Reading an antibody interface on the copper chaperone CopZ

The surface that this antibody covers on the bacterial copper chaperone CopZ consists of one face of a helix, the loop leading into it, and a neighboring patch where a later helix ends in a loop. The binder is an antibody Fv, with residues numbered sequentially along each chain shown. Every structure and outcome here comes from computation, and none from measurement.

Target sequence: MAETKIAIEGMSCQHCVMAVKKALGSVPGILETDVQIGSASVKFDDSKAKKEDIENSIEKAGYKVVRK

Starting design: VH: EVQLVQSGAEVKKPGSSVKVSCKASGGNFRMSLISWVRQAPGQGLEWMGGIAPFLEEINYAQKFQGRVTITADESTSTAYMELSSLRSEDTAVYYCARESLLDEDVVISWGQGTLVTVSS VL: NFMLTQPHSVSESPGKTVTISCTRSSGSIGSYFVYWYQQRPGSAPTTVIYRNDKRPSGVPDRFSGSIDSSSNSASLTISGLKTEDEADYYCQSLETGTIAMVFGGGTKLTVL

This is the structural model for those sequences.
Amino acid sequence: MAETKIAIEGMSCQHCVMAVKKALGSVPGILETDVQIGSASVKFDDSKAKKEDIENSIEKAGYKVVRK
Amino acid sequence: EVQLVQSGAEVKKPGSSVKVSCKASGGNFRMSLISWVRQAPGQGLEWMGGIAPFLEEINYAQKFQGRVTITADESTSTAYMELSSLRSEDTAVYYCARESLLDEDVVISWGQGTLVTVSS
Amino acid sequence: NFMLTQPHSVSESPGKTVTISCTRSSGSIGSYFVYWYQQRPGSAPTTVIYRNDKRPSGVPDRFSGSIDSSSNSASLTISGLKTEDEADYYCQSLETGTIAMVFGGGTKLTVL
Repeated sequence: MAETKIAIEGMSCQHCVMAVKKALGSVPGILETDVQIGSASVKFDDSKAKKEDIENSIEKAGYKVVRK
Repeated sequence: EVQLVQSGAEVKKPGSSVKVSCKASGGNFRMSLISWVRQAPGQGLEWMGGIAPFLEEINYAQKFQGRVTITADESTSTAYMELSSLRSEDTAVYYCARESLLDEDVVISWGQGTLVTVSS
Repeated sequence: NFMLTQPHSVSESPGKTVTISCTRSSGSIGSYFVYWYQQRPGSAPTTVIYRNDKRPSGVPDRFSGSIDSSSNSASLTISGLKTEDEADYYCQSLETGTIAMVFGGGTKLTVL
């Protein structure tokens, strides 16, 4: 089991938390999410998902992931 | 810019139904929240319900629960509101309003309104 | 469930300043964005303030919005009043955790 915290730009709206939660819910292997404006903390089954899958789901919804 | 164009005015008899359309042009329809808001003559704005296709959310005001059905067709970028069992008190202008789930289209856009007159 | 309470009407002379209040009955006013709409007779509403205090393009800077946590209210302030500002004004916020809009009862602004 793995956990990651992802920084997210473009989340200045009231509904952005709901939208990011919805996007994450489409990724197989997600166990828990804690979505706040500017970030998402995600616990996942690393045999089913990778951090990249999580990041891509957020970007597909139209938000920008901050990567280092 | 998002523009919302609604279907034309309707005159209905009590007990019938009306279905109003709201076509969006511009913006991302799937990432939209479309609300239906009505205004009876001389009265304020009253939220009836809304739909957010990406969120898979539909919500109705308790007052209209059981009489209103809100749908969206992403292929035509059109939302619909159907109100059944019409009464004279349902005479109003019906508006659609759109907000983006994204940090684009930062204002709420309003349709031009659809007058529905319920008379015997 | 919460309510947004606005004064029923306000009036003021051209060139003066008016403030329209919008008080939230439960939950914090600051937890969700407040929007303000202007509606002239026979027309659809238009947004004059979004996200508490921001103006859309084309809205004069004499329109401003603010939040007051201590009174649990939002305010629309219009300075330098013009006769064209005569309209109904509605505040709007969101129901907690839903997509539901909640409107204030509206305020009729008369410019005398």

Each trial makes a change to the incumbent, the best design so far, and is judged against it.

Trial 1. Problem: Heavy-chain F54, in CDR-H2, rests against target A19, K22, A23 and A61. What does F54T do? Solution: The variant is expected to be a far weaker binder, so F54 stays. No reliable pose emerges for it. Alanines leave a shallow nonpolar surface that a phenyl ring can cover, and threonine is probably too short and polar to do the same.

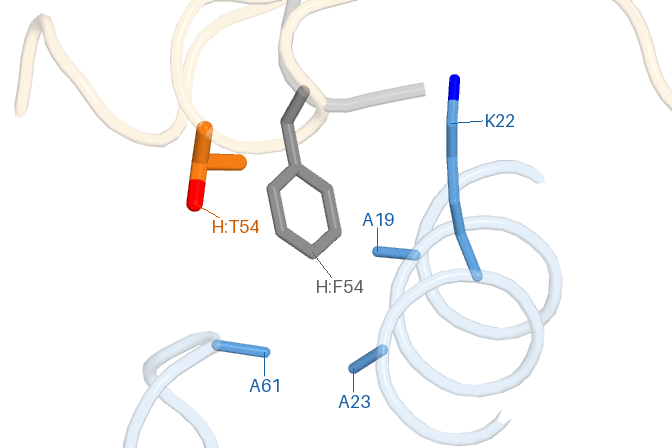
Heavy-chain F54T, with the old side chain in gray, the new one in orange, and target A19, K22, A23 and A61 in blue. Here and below, any dashes link polar atoms that lie close in one sampled model; the text goes by what most predictions agree on, which may be fewer bonds.

Trial 2. Problem: Heavy-chain E99, in CDR-H3, only grazes target H15. How does the shorter, uncharged side chain of E99T fare? Solution: Predicted binding is about the same, and the incumbent stands. Threonine makes no lasting target contact, although heavy-chain D103 gains a hydrogen bond to the backbone of target M11. Removing this acid apparently achieves little by itself.

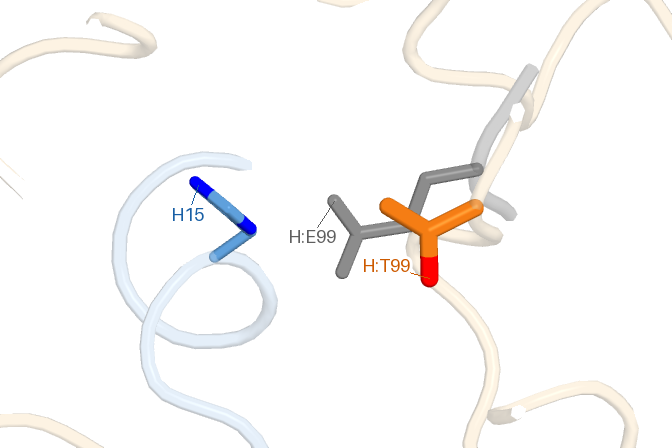
Heavy-chain E99T beside target H15.

Trial 3. Problem: Heavy-chain M31, in CDR-H1, lightly brushes target A19, A61 and Y63. What happens when M31F puts a ring there? Solution: The predicted effect is strongly negative, and methionine is retained. The complex can no longer be modelled with confidence. A flexible methionine may fit where a rigid ring cannot, so light contact need not mean spare room.

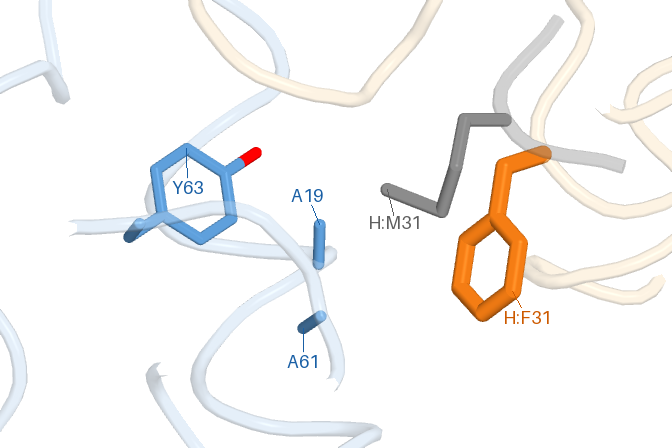
Heavy-chain M31F with target A19, A61 and Y63.

Trial 4. Problem: Heavy-chain D103, in CDR-H3, lies against target G10 and S12 and hydrogen-bonds to both the side chain and backbone of that serine. What follows from D103Y? Solution: The variant is a poorer predicted binder and is set aside. Its placement on the target is uncertain. A compact carboxylate is well suited to accepting hydrogen bonds from a loop, an arrangement that bulky tyrosine probably cannot reproduce.

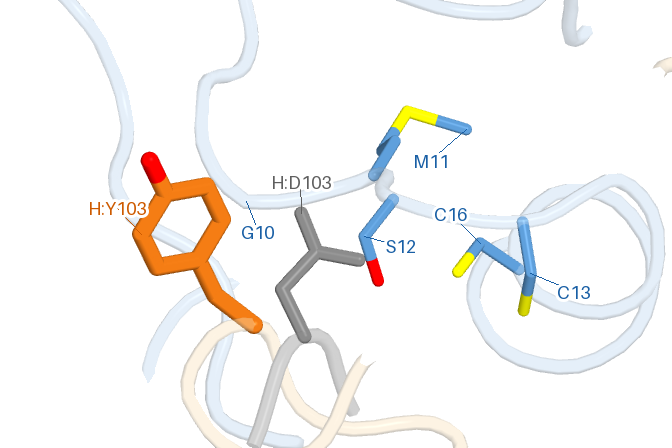
Heavy-chain D103Y with target G10, M11, S12, C13 and C16.

Trial 5. Problem: Heavy-chain L33, in CDR-H1, sits against target H15. Does switching to its isomer, L33I, matter? Solution: The modelled interaction gets stronger, and L33I enters the incumbent. Isoleucine touches the same histidine, so the contacts alone do not explain the gain. Branching nearer the backbone may give a snugger fit.

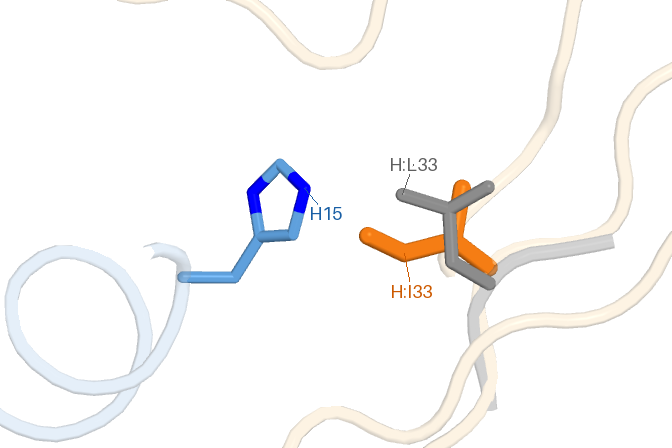
Heavy-chain L33I next to target H15.

Trial 6. Problem: Heavy-chain L101, in CDR-H3, leans on target H15 while its backbone hydrogen-bonds to target Y63. What is the effect of L101Y? Solution: The change is computed to be highly unfavorable, so leucine remains. The variant has no dependable pose. The larger ring may crowd the space near these target residues and pull the backbone away from its hydrogen bond.

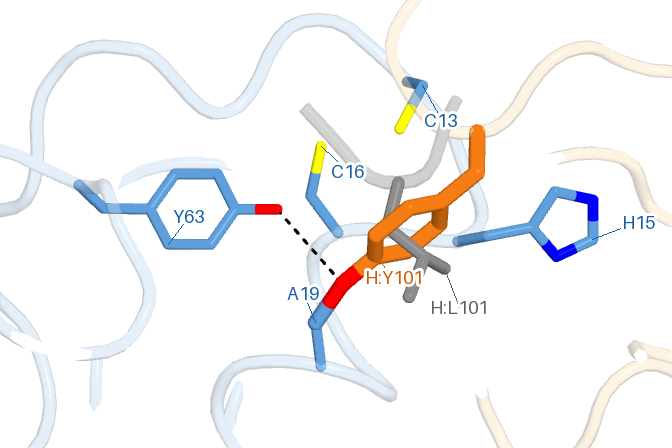
Heavy-chain L101Y among target C13, H15, C16, A19 and Y63.

Trial 7. Problem: Light-chain L94, in CDR-L3, contacts target Q14 and H15. How does the same substitution, here L94Y, turn out? Solution: This variant is expected to be a stronger binder and becomes the incumbent. Tyrosine keeps the same partners. Its flat ring plausibly offers a broader surface to the target's amide and imidazole groups, at a position with room to accept it.

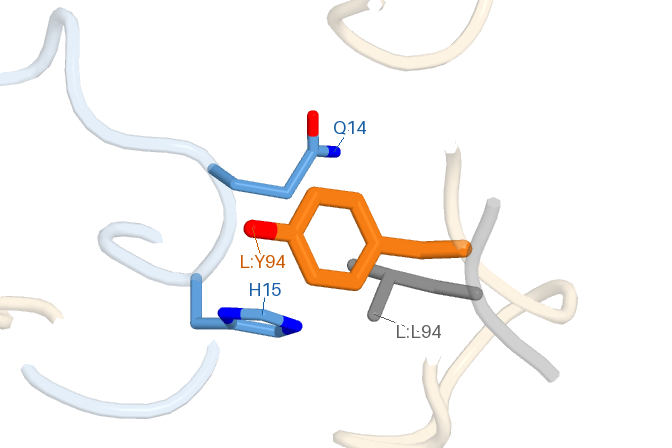
Light-chain L94Y with target Q14 and H15.

Trial 8. Problem: Light-chain Y32, in CDR-L1, lies alongside target Q14. What comes of exchanging ring for acid with Y32E? Solution: The predicted effect is roughly neutral, and tyrosine is kept. Glutamate hydrogen-bonds to target Q14 in place of the earlier packing. A glutamine can take either kind of partner, and here they seem to be of similar value.

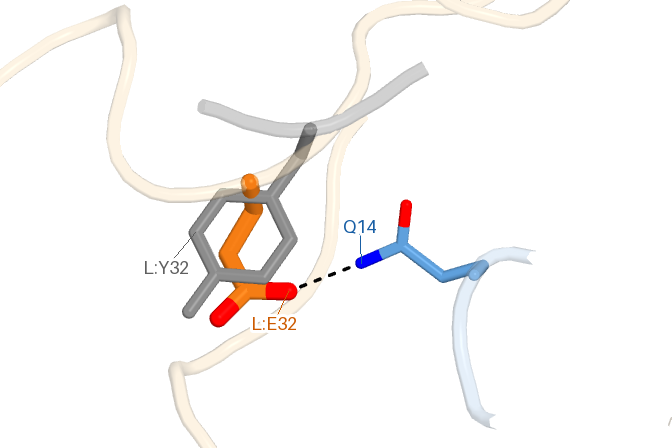
Light-chain Y32E beside target Q14.

Trial 9. Problem: Heavy-chain L55, in CDR-H2, nestles against M18 and A19 on the target helix. How does L55H compare? Solution: It is a much poorer predicted binder, leaving the incumbent in place. No trustworthy pose is available to show its contacts. Histidine is flat and polar, probably a poor match for this greasy patch.

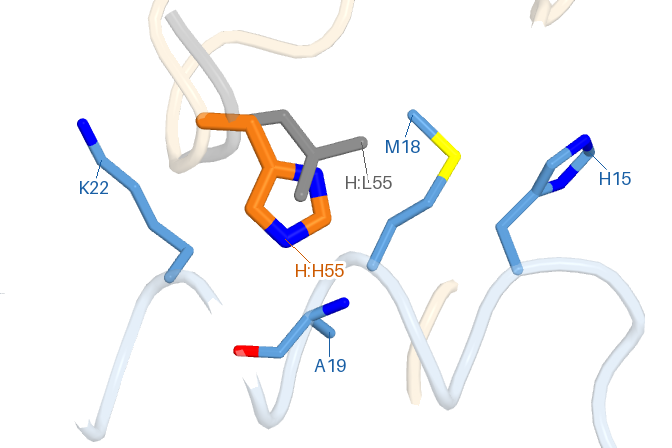
Heavy-chain L55H, laid onto the earlier design's pose, with target H15, M18, A19 and K22.

Trial 10. Problem: Heavy-chain L55 therefore still covers target M18 and A19. What about the larger ring of L55Y? Solution: The modelled interaction gets far weaker, and leucine stays again. This variant also lacks a reliable pose. Taken together, histidine and tyrosine suggest that the site prefers a compact aliphatic side chain to a ring bearing polar atoms.

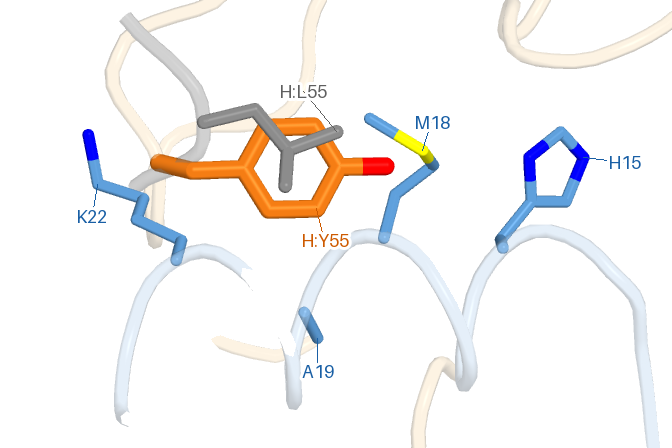
Heavy-chain L55Y with target H15, M18, A19 and K22.

Trial 11. Problem: In the incumbent, heavy-chain E99 makes only glancing contact with target Q14 and H15. What does reversing its charge with E99K do? Solution: The predicted effect is strongly positive, and E99K is carried forward. Lysine lies against target H15 and hydrogen-bonds to it. The backbones of light-chain E95 and G97 gain hydrogen bonds to target Q14, and heavy-chain D103 gains one to the backbone of target M11. Meanwhile, light-chain F33 loses its packing and backbone hydrogen bond with target Q14, and light-chain R51 loses its bond to target S12. Since threonine made little difference earlier, the benefit probably comes from lysine's reach and donor group, along with these rearrangements, more than from losing the acid.

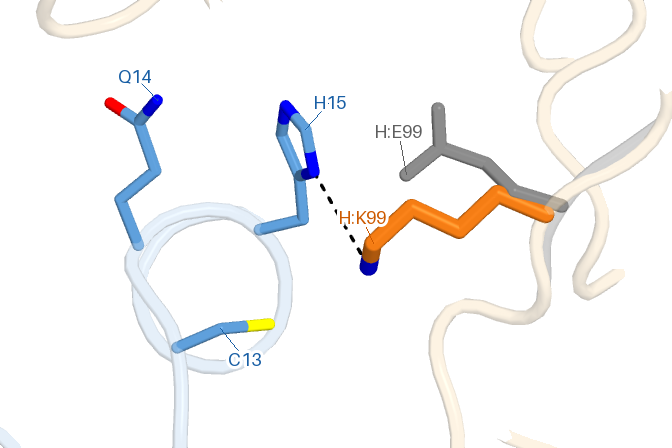
Heavy-chain E99K with target C13, Q14 and H15.

Trial 12. Problem: Heavy-chain K99 now touches and hydrogen-bonds to target H15. How does threonine fare in this setting, as K99T? Solution: The change is computed to be unfavorable, so lysine is retained. Threonine again finds no steady partner on the target. Light-chain E95 and G97 lose their backbone bonds to target Q14, although light-chain R51 regains its bond to target S12. This supports the idea that lysine both engages the histidine and helps position the neighboring light-chain loop.

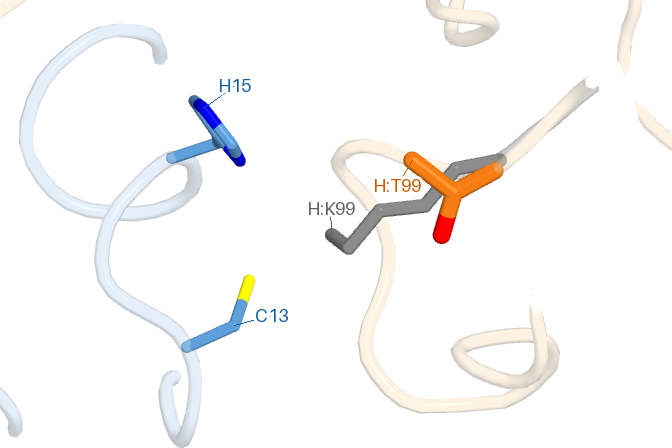
Heavy-chain K99T with target C13 and H15.

Trial 13. Problem: Heavy-chain E57, in CDR-H2, just reaches target M18. What results from E57M? Solution: The modelled interaction is essentially unchanged, and the change is not kept. The new methionine settles against target M18, heavy-chain M31 against target Y63, and light-chain Y32 against target H15, while light-chain R51 bonds to target S12. However, heavy-chain D103 loses its packing with target S12, and light-chain E95 and G97 lose their backbone bonds to target Q14. The gains and losses appear to cancel.

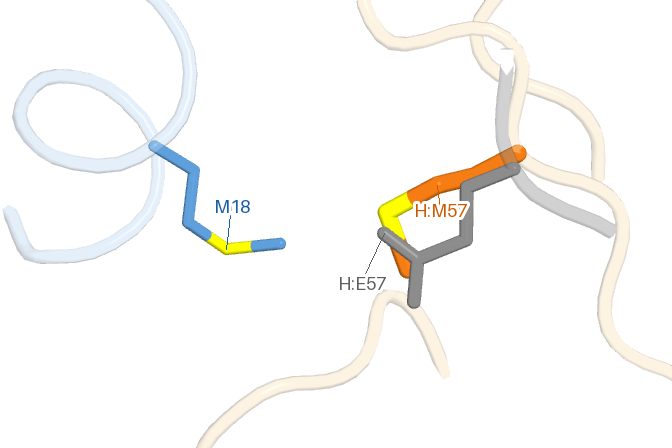
Heavy-chain E57M next to target M18.

Trial 14. Problem: Light-chain Y94 rests on target H15 in the incumbent. What happens with Y94D? Solution: The variant is expected to be a weaker binder, and tyrosine stays. Aspartate still touches target H15, but heavy-chain K99 loses both its packing and its hydrogen bond there, and light-chain E95 loses its backbone bond to target Q14. The small acid offers less surface and may draw the lysine away from the target.

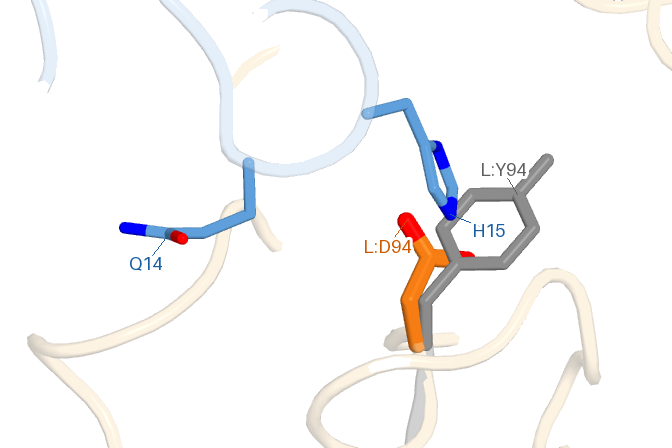
Light-chain Y94D with target Q14 and H15.

Trial 15. Problem: Light-chain R51, in CDR-L2, now only skims target S12. Does R51Q make a difference? Solution: It is about as good a predicted binder as the incumbent, which keeps its place. Glutamine hydrogen-bonds to target S12, while heavy-chain D103 loses its bond to the backbone of target M11. This looks like an even trade along the same target loop.

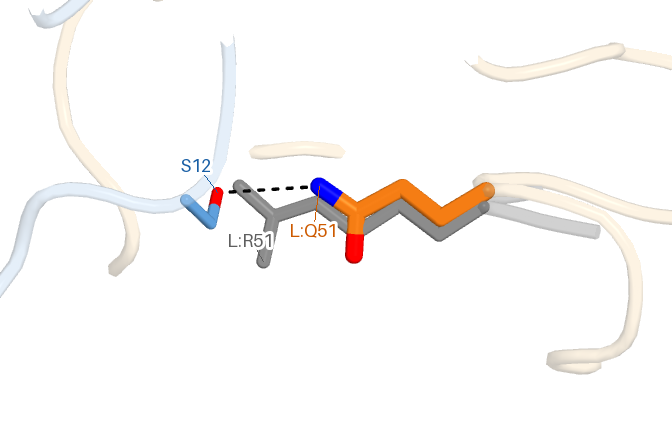
Light-chain R51Q beside target S12.

The best design overall is the one from trial 11, which combines heavy-chain L33I and E99K with light-chain L94Y. It is expected to be a far stronger binder than the starting design, and its interface is predicted with confidence.

Final design: VH: EVQLVQSGAEVKKPGSSVKVSCKASGGNFRMSIISWVRQAPGQGLEWMGGIAPFLEEINYAQKFQGRVTITADESTSTAYMELSSLRSEDTAVYYCARKSLLDEDVVISWGQGTLVTVSS VL: NFMLTQPHSVSESPGKTVTISCTRSSGSIGSYFVYWYQQRPGSAPTTVIYRNDKRPSGVPDRFSGSIDSSSNSASLTISGLKTEDEADYYCQSYETGTIAMVFGGGTKLTVL

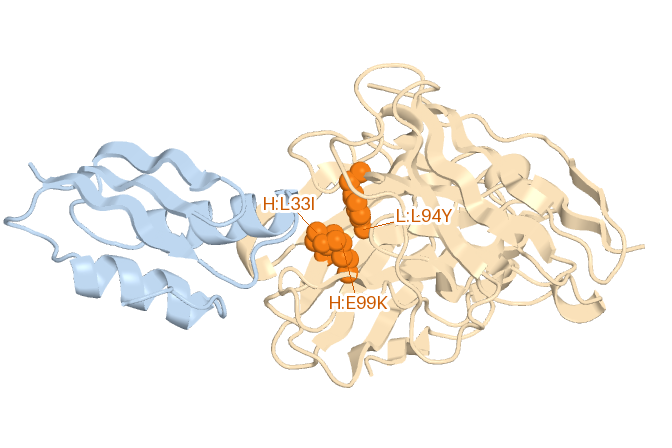
The whole final complex, with the target in pale blue, the binder in pale orange, and the side chains that differ from the start as orange spheres.

What, then, does CopZ want from a binder? At the center, the predictions favor surrounding target H15 with complementary side chains: isoleucine at heavy-chain 33, leucine at heavy-chain 101, a tyrosine ring at light-chain 94, and a long hydrogen-bond donor, lysine, at heavy-chain 99. The CDR-L3 backbone adds hydrogen bonds to target Q14 and H15.

Farther along the target helix, the predictions favor nonpolar cover, with a phenyl ring at heavy-chain 54 over target A19, K22 and A23, and leucine at heavy-chain 55 over target M18 and A19. The target loop from G10 to S12 suits a small acceptor, aspartate, at heavy-chain 103. Heavy-chain E56 forms a salt bridge with target K22, and heavy-chain L102 covers target G62 and Y63, although neither position is varied here.

The predictions argue against introducing rings at heavy-chain 31, 55, 101 or 103, shrinking heavy-chain F54 or K99 to threonine, and placing aspartate at light-chain 94. Heavy-chain 57 and light-chain 32 and 51 tolerate the substitutions tried but show no predicted benefit from them, a reminder to weigh each new contact against those it displaces.